Designing a small protein binder for a Kineococcus MarR family regulator

This site poses a problem of mixed chemistry. Its strands expose backbone groups, an aromatic ring and small nonpolar patches, while arginines and acidic residues are scattered over them and the neighbouring helices. Any partner has to cover that surface and still accommodate the charges.

The target is a DNA-binding MarR family transcriptional regulator from Kineococcus, possibly just one domain of it: MSAPVPAVPAAPAPGVSVGLLDRLRAAALLQSAVAEALRDGDLTPDRWRCLAQVARQPGASMSDLVETLVMAPATASRAVDGLVDQGLVYRGLDPADRRRVVLRASAEGRRLLAALEERLAGL

The starting design is a 76-residue minibinder: MEEELEEFIDEVFIYMPPMEDEEEKRELVEQIEEAYEKYRAESGGVDSEEFREEVFDPVAEKNRDRFRRYQRNIRQ

Folding the sequences together gives this model.
């Protein structure tokens, strides 16, 4: 008769992963740091995220933007509307499917991103 | 017209309101060509996304009212 295998340790404390809580805190602190860096400028955090992603992928669609940023579609739509009003993003219609809206940054939009780079450095 | 310029002209038309009038289209093409050649002379001719953005903005400005109205009216 063999000795029993030592018991598995008891389940961790009720219902919460400490590692996950730490990652959620870090994400919230990063979001707060970005918001603070942008506080006095021309861009909200949502607009900055959209402008930065559009500049990274010129010609991407609205659905591409929403999926890549993991942003609520209505939030992305409002951010892009604001960027268009500011002259920082342009909308066009995909020649292969004219129901599909595509996006590009203006030169002013790209210059604004470059100007913000120092304020966002290290985050 | 170079292949790069022709590609850029096509790209500009993606972001401009539709034009049915051949004279309006010709005028837009001439504006694009003028802006492209000016940038080429100033920049040494590198065709990049940053270059295309710098050429695009003057063209959009020459067509400001129509362009801005179109931009606001495109649904997402």
């Amino acid at each position: 008769m063999s000795a029993p295998v030592p018991a598995v340790p008891a389940a961790p404390a009720p219902g919460v992963s400490v590692g996950l809580l730490d990652r959620l805190r870090a994400a919230a602190l990063l979001q707060s740091a970005v918001a603070e860096a942008l506080r006095d400028g021309d861009l909200t955090p949502d607009r900055w995220r959209c402008l930065a992603q559009v500049a990274r992928q010129p010609g991407a669609s609205m659905s591409d933007l929403v999926e890549t940023l993991v942003m609520a579609p209505a939030t992305a739509s409002r951010a892009v509307d604001g960027l268009v009003d500011q002259g920082l993003v342009y909308r066009g219609l995909d020649p292969a499917d004219r129901r599909r809206v595509v996006l590009r940054a203006s030169a002013e939009g790209r210059r604004l991103l470059a100007a913000l780079e120092e304020r966002l450095a290290g985050l | 017209m170079e292949e790069e310029l022709e590609e850029f002209i096509d790209e500009v038309f993606i972001y401009m309101p539709p034009m049915e009038d051949e004279e309006e289209k010709r005028e837009l093409v001439e504006q694009i060509e003028e802006a492209y050649e000016k940038y080429r002379a100033e920049s040494g001719g590198v065709d990049s996304e940053e270059f295309r953005e710098e050429v695009f903005d003057p063209v959009a400005e020459k067509n400001r009212d129509r362009f801005r109205r179109y931009q606001r009216n495109i649904r997402q």

Every structure and binding effect here is predicted by computer, not measured. Each variant is compared with the parent, meaning the best design so far, and mutations are always in the binder.

1. Glu11→Ala/Ile14→Val, in helix 1, gives a poorer predicted binder. Valine keeps the isoleucine's packing on target Gly92 and Pro95 and its backbone hydrogen bond to Leu93. Alanine, however, cannot replace the salt bridge from Glu11 to target Arg104. That is the likelier cost, though the mutations are not tested separately.

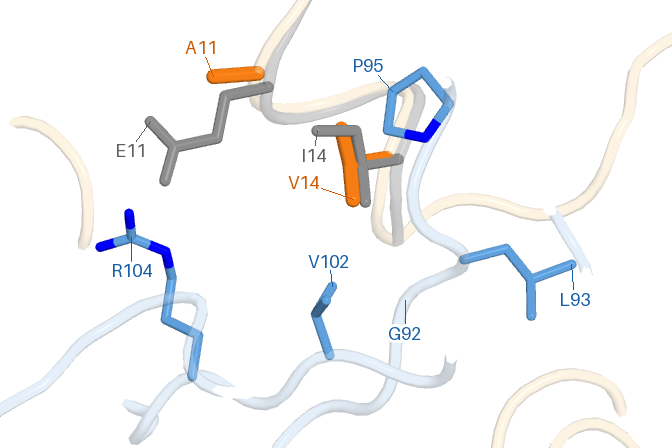
Glu11→Ala/Ile14→Val near target Gly92, Leu93, Pro95 and Arg104, with old side chains gray, new ones orange and target residues blue. Throughout, dashed lines are the polar contacts of just the one model drawn; the description keeps to bonds found in a majority of the models.

2. With Glu54→Arg/Phe56→Arg, in helix 3, the design is a far poorer predicted binder. In the parent, Glu54 pairs with target Arg111 and Phe56 rests against target Tyr90. The variant has no reliable bound arrangement to inspect, but two more positive charges plausibly suit this arginine-rich face badly.

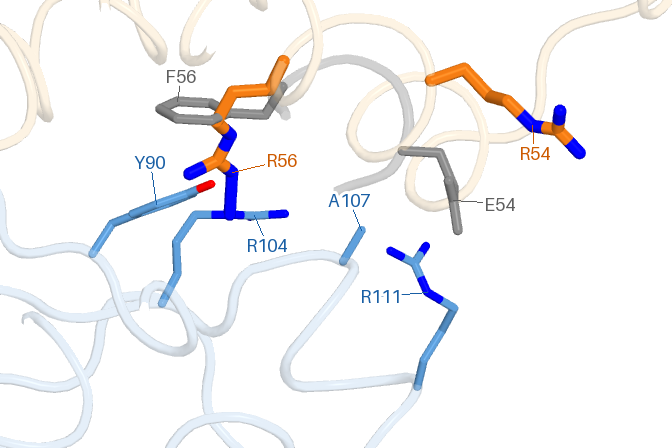
Glu54→Arg/Phe56→Arg near target Tyr90, Arg104, Ala107 and Arg111.

3. Glu54→Gln makes a poorer predicted binder. Glutamine has nearly the same shape without the charge, and the salt bridge to target Arg111 gives way to no lasting contact. Binder Glu50, Glu53 and Ile74 also lose some packing. The charge itself seems to matter here.

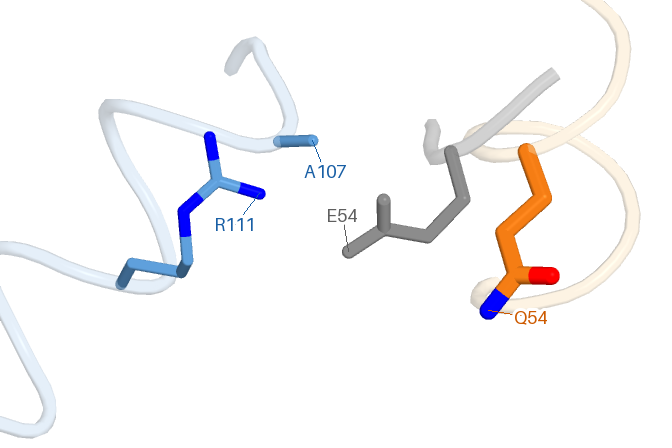
Glu54→Gln beside target Ala107 and Arg111.

4. Arg68→His, later in helix 3, is a poorer predicted binder. The arginine only grazes target Val84, Asp85 and Gly87, and histidine makes no steady contact. So small a local change hardly explains the result, although the distant bridge from binder Glu54 to target Arg111 also disappears.

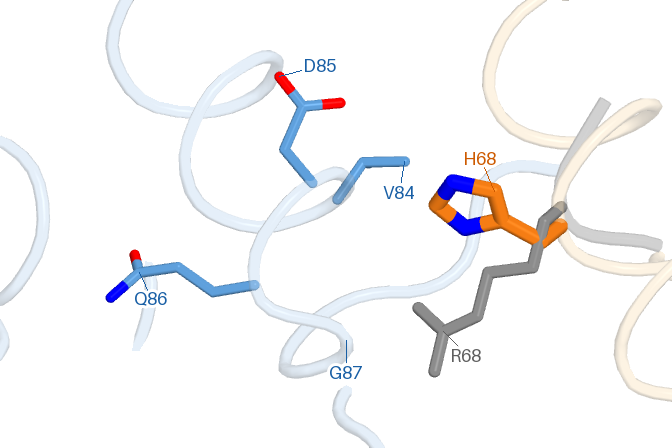
Arg68→His near target Val84, Asp85, Gln86 and Gly87.

5. Glu54→Asp yields a poorer predicted binder. The charge is retained, but on a side chain one carbon shorter, which loses target Arg111 and merely brushes Ala107. Together with the glutamine result, this suggests that the position needs both charge and reach.

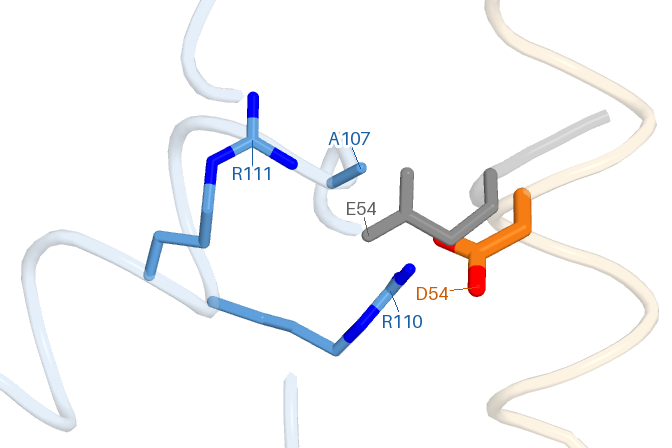
Glu54→Asp beside target Ala107, Arg110 and Arg111.

6. Glu54→Val/Phe67→Lys is a far poorer predicted binder, with no dependable placement on the target. Valine cannot pair with target Arg111, and lysine puts a charge where Phe67, in helix 3, packed on target Tyr90. Other changes at position 54 already hurt alone, so the lysine's share is unclear.

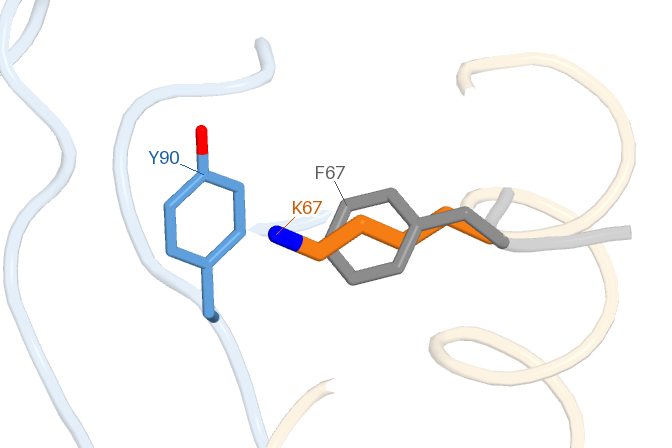
Phe67→Lys beside target Tyr90.

7. Phe56→Leu/Phe67→Met produces a better predicted binder and becomes the parent. Both new side chains still pack on target Tyr90, so that contact does not require aromatic partners. Binder Glu53 gains packing and a salt bridge with target Arg104, while binder Arg52 now sits close to that same positive charge. Slimmer, more flexible groups may let helix 3 settle differently, but neither mutation can be credited alone.

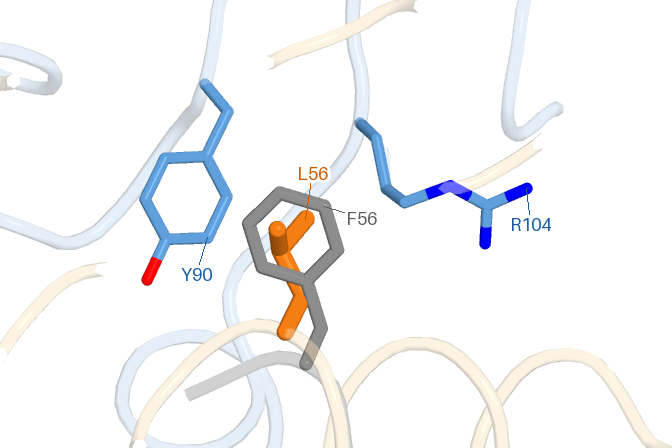
Phe56→Leu beside target Tyr90 and Arg104.

8. Arg52→Ala, in helix 3, leaves a poorer predicted binder. It removes the like charge next to target Arg104, and the alanine packs on Ser106 and Ala107 instead. Binder Phe51 now touches target Arg104, but binder Glu49 loses both its salt bridge to that residue and its packing on Pro58. Perhaps a large side chain at position 52 helps hold the helix in register.

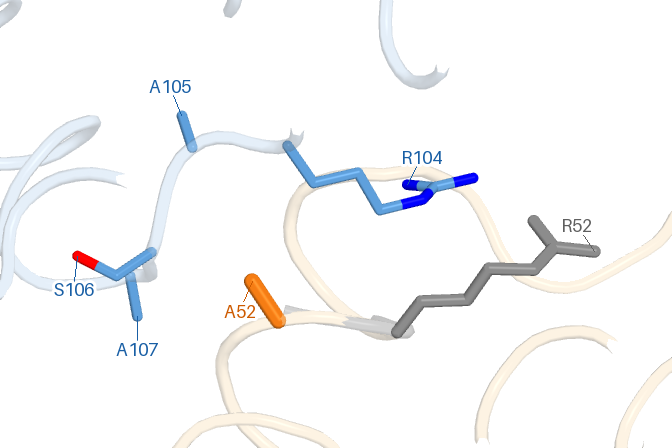
Arg52→Ala near target Arg104, Ala105, Ser106 and Ala107.

9. Glu53→Tyr/Ile74→Tyr, both in helix 3, results in a far poorer predicted binder. Tyr53 still lies against target Arg104 and Arg110 but cannot form the glutamate's salt bridges with them. Tyr74 keeps packing on target Arg91, trades Val101 for Gly92, and loses a backbone hydrogen bond to Arg91. Binder Ile14 and Glu49 also lose their polar links despite new contacts elsewhere, suggesting that the added bulk shifts the interface.

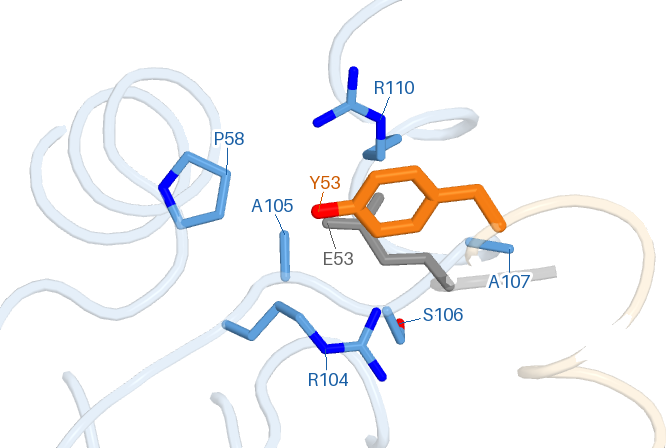
Glu53→Tyr among target Pro58, Arg104, Ala107 and Arg110.

10. Tyr15→Gln, in helix 1, is a far poorer predicted binder. In the starting design the tyrosine lies across two target strands, touching Tyr90, Arg91, Gly92, Val102, Leu103 and Arg104. With glutamine, no convincing complex is predicted. A smaller polar side chain probably cannot replace the broad, flat surface of the ring.

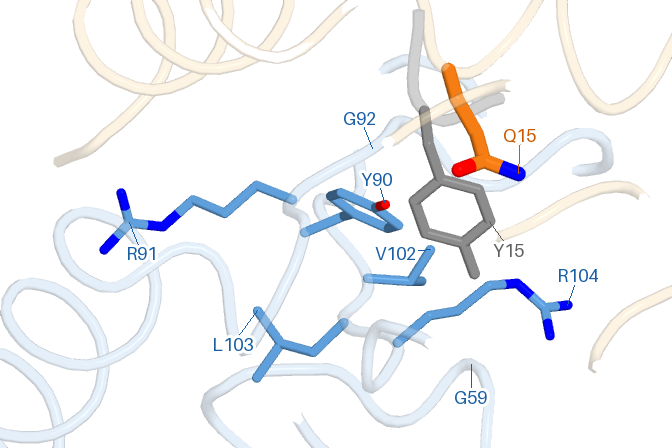
Tyr15→Gln near target Tyr90, Arg91, Gly92, Val102 and Arg104.

11. Glu50→Lys, in helix 3, turns the design into a far poorer predicted binder. The glutamate packs and forms a salt bridge with target Arg110, whereas lysine finds no stable partner. The bridge between binder Glu54 and target Arg111 goes too. Repulsion from these adjacent arginines is a likely cause.

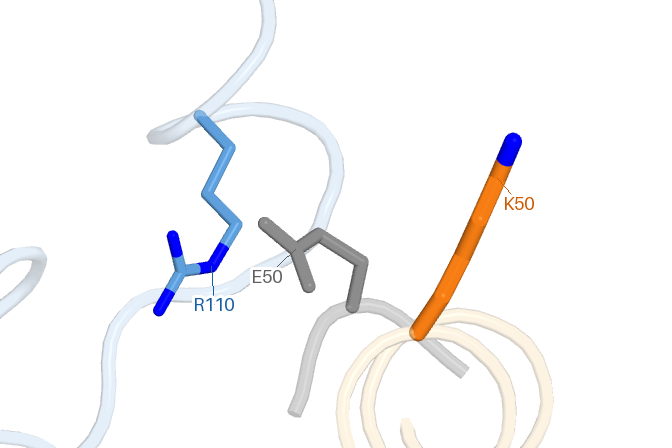
Glu50→Lys beside target Arg110.

12. Glu53→Ala is about as good a predicted binder as the parent, which is retained. Alanine gives up salt bridges to target Arg104 and Arg110 and keeps only the packing on Ala107. Binder Arg52 also stops crowding target Arg104, which may compensate. Lost salt bridges at position 53 therefore seem insufficient to explain variant 9.

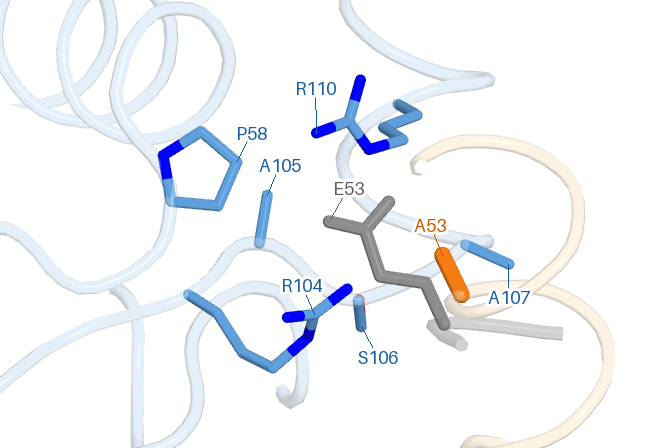
Glu53→Ala among target Pro58, Arg104, Ala107 and Arg110.

13. Arg52→Phe is a better predicted binder and is carried forward as the parent. A like charge beside target Arg104 becomes a ring that packs against it, and aromatic faces generally suit arginine's flat, charged end. Since alanine also removes the charge yet does worse, the benefit probably depends on keeping bulk and adding this contact.

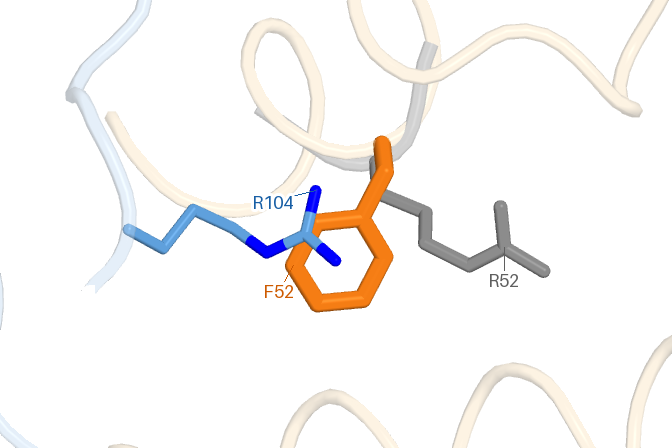
Arg52→Phe beside target Arg104.

14. Glu49→Asp, in helix 3, is neither a better nor a poorer predicted binder to any clear degree, so the parent stays. Aspartate preserves the packing on target Pro58 and the salt bridge to Arg104. Unlike position 54, this one appears close enough to its partner for either acid to serve.

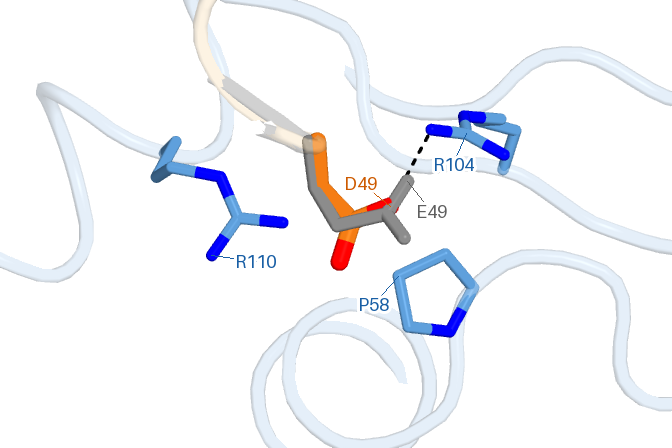
Glu49→Asp near target Pro58, Arg104 and Arg110.

15. Ile14→Met/Glu49→Leu comes out as a far poorer predicted binder. Methionine keeps the backbone hydrogen bond to target Leu93 and the packing on Pro95 but loses Gly92. Leucine still touches target Pro58 but cannot form the salt bridge to Arg104. Either loss, or both, could be responsible.

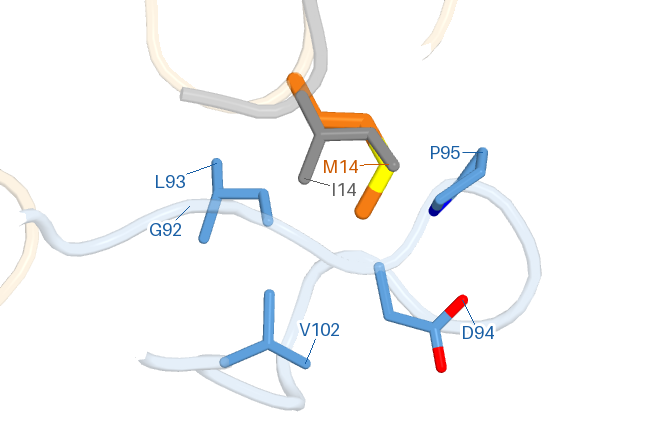
Ile14→Met near target Gly92, Leu93, Pro95 and Val102.

16. Glu49→Ala/Gln71→Arg gives a poorer predicted binder. Alanine retains target Pro58 but loses the bridge to Arg104. In helix 3, Gln71 packed on target Tyr90 and Arg91 and made two hydrogen bonds with the latter, whereas arginine only touches Val84. The backbone link from binder Ile14 to target Leu93 also breaks, so the losses are spread over both helices and cannot be assigned to one mutation.

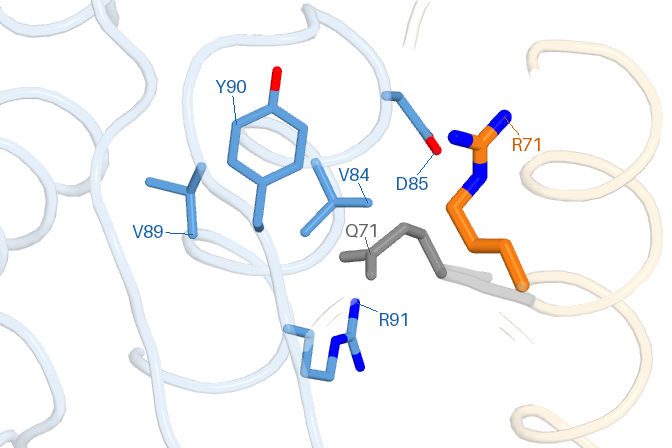
Gln71→Arg near target Val84, Asp85, Tyr90 and Arg91.

The best design overall is variant 13, which carries Arg52→Phe/Phe56→Leu/Phe67→Met and is a far better predicted binder than the starting design, with a confidently modelled interface: MEEELEEFIDEVFIYMPPMEDEEEKRELVEQIEEAYEKYRAESGGVDSEEFFEEVLDPVAEKNRDRMRRYQRNIRQ

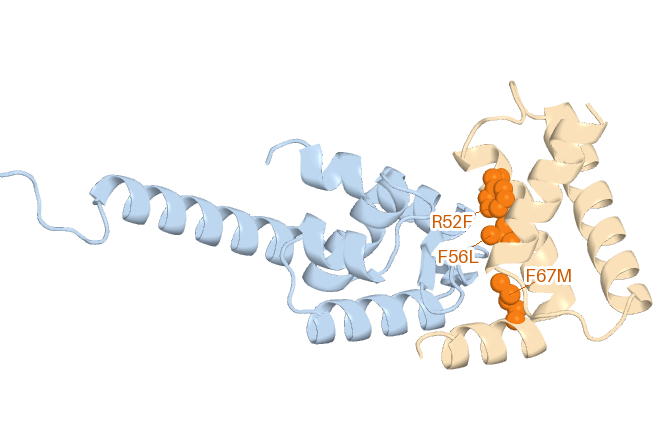
The final complex, with the target pale blue, the binder pale orange and the side chains that differ from the start as orange spheres.

On the target's strands, the predictions favor a broad ring at binder position 15, with Ile14, Gln71 and Ile74 alongside to pack on the stretch from Tyr90 to Pro95. Ile14 and Gln71 also supply backbone hydrogen bonds. Target Tyr90 is best served by nonpolar neighbours, with binder Leu56 and Met67 together preferred to two phenylalanines.

The target's arginines mostly call for acids. The favored pattern is binder Glu50 facing Arg110, a full-length Glu54 reaching Arg111, and Glu11 plus either acid at position 49 facing Arg104, with binder Phe52 packed against that same arginine. Position 53 tolerates alanine, and Arg68 is worth keeping despite its scant contact. In the final model, binder Asp57 hydrogen-bonds to target Tyr90 and the backbone of Ala107 and Glu108, while binder Arg72 and Arg75 pair with target Asp85 and Asp81, but none of the three is tested by mutation.

The predictions argue against positive charge facing the target's arginines, a neutral or shortened side chain at position 54, alanine at 52, losing the ring at 15, and introducing tyrosines at 53 and 74 together.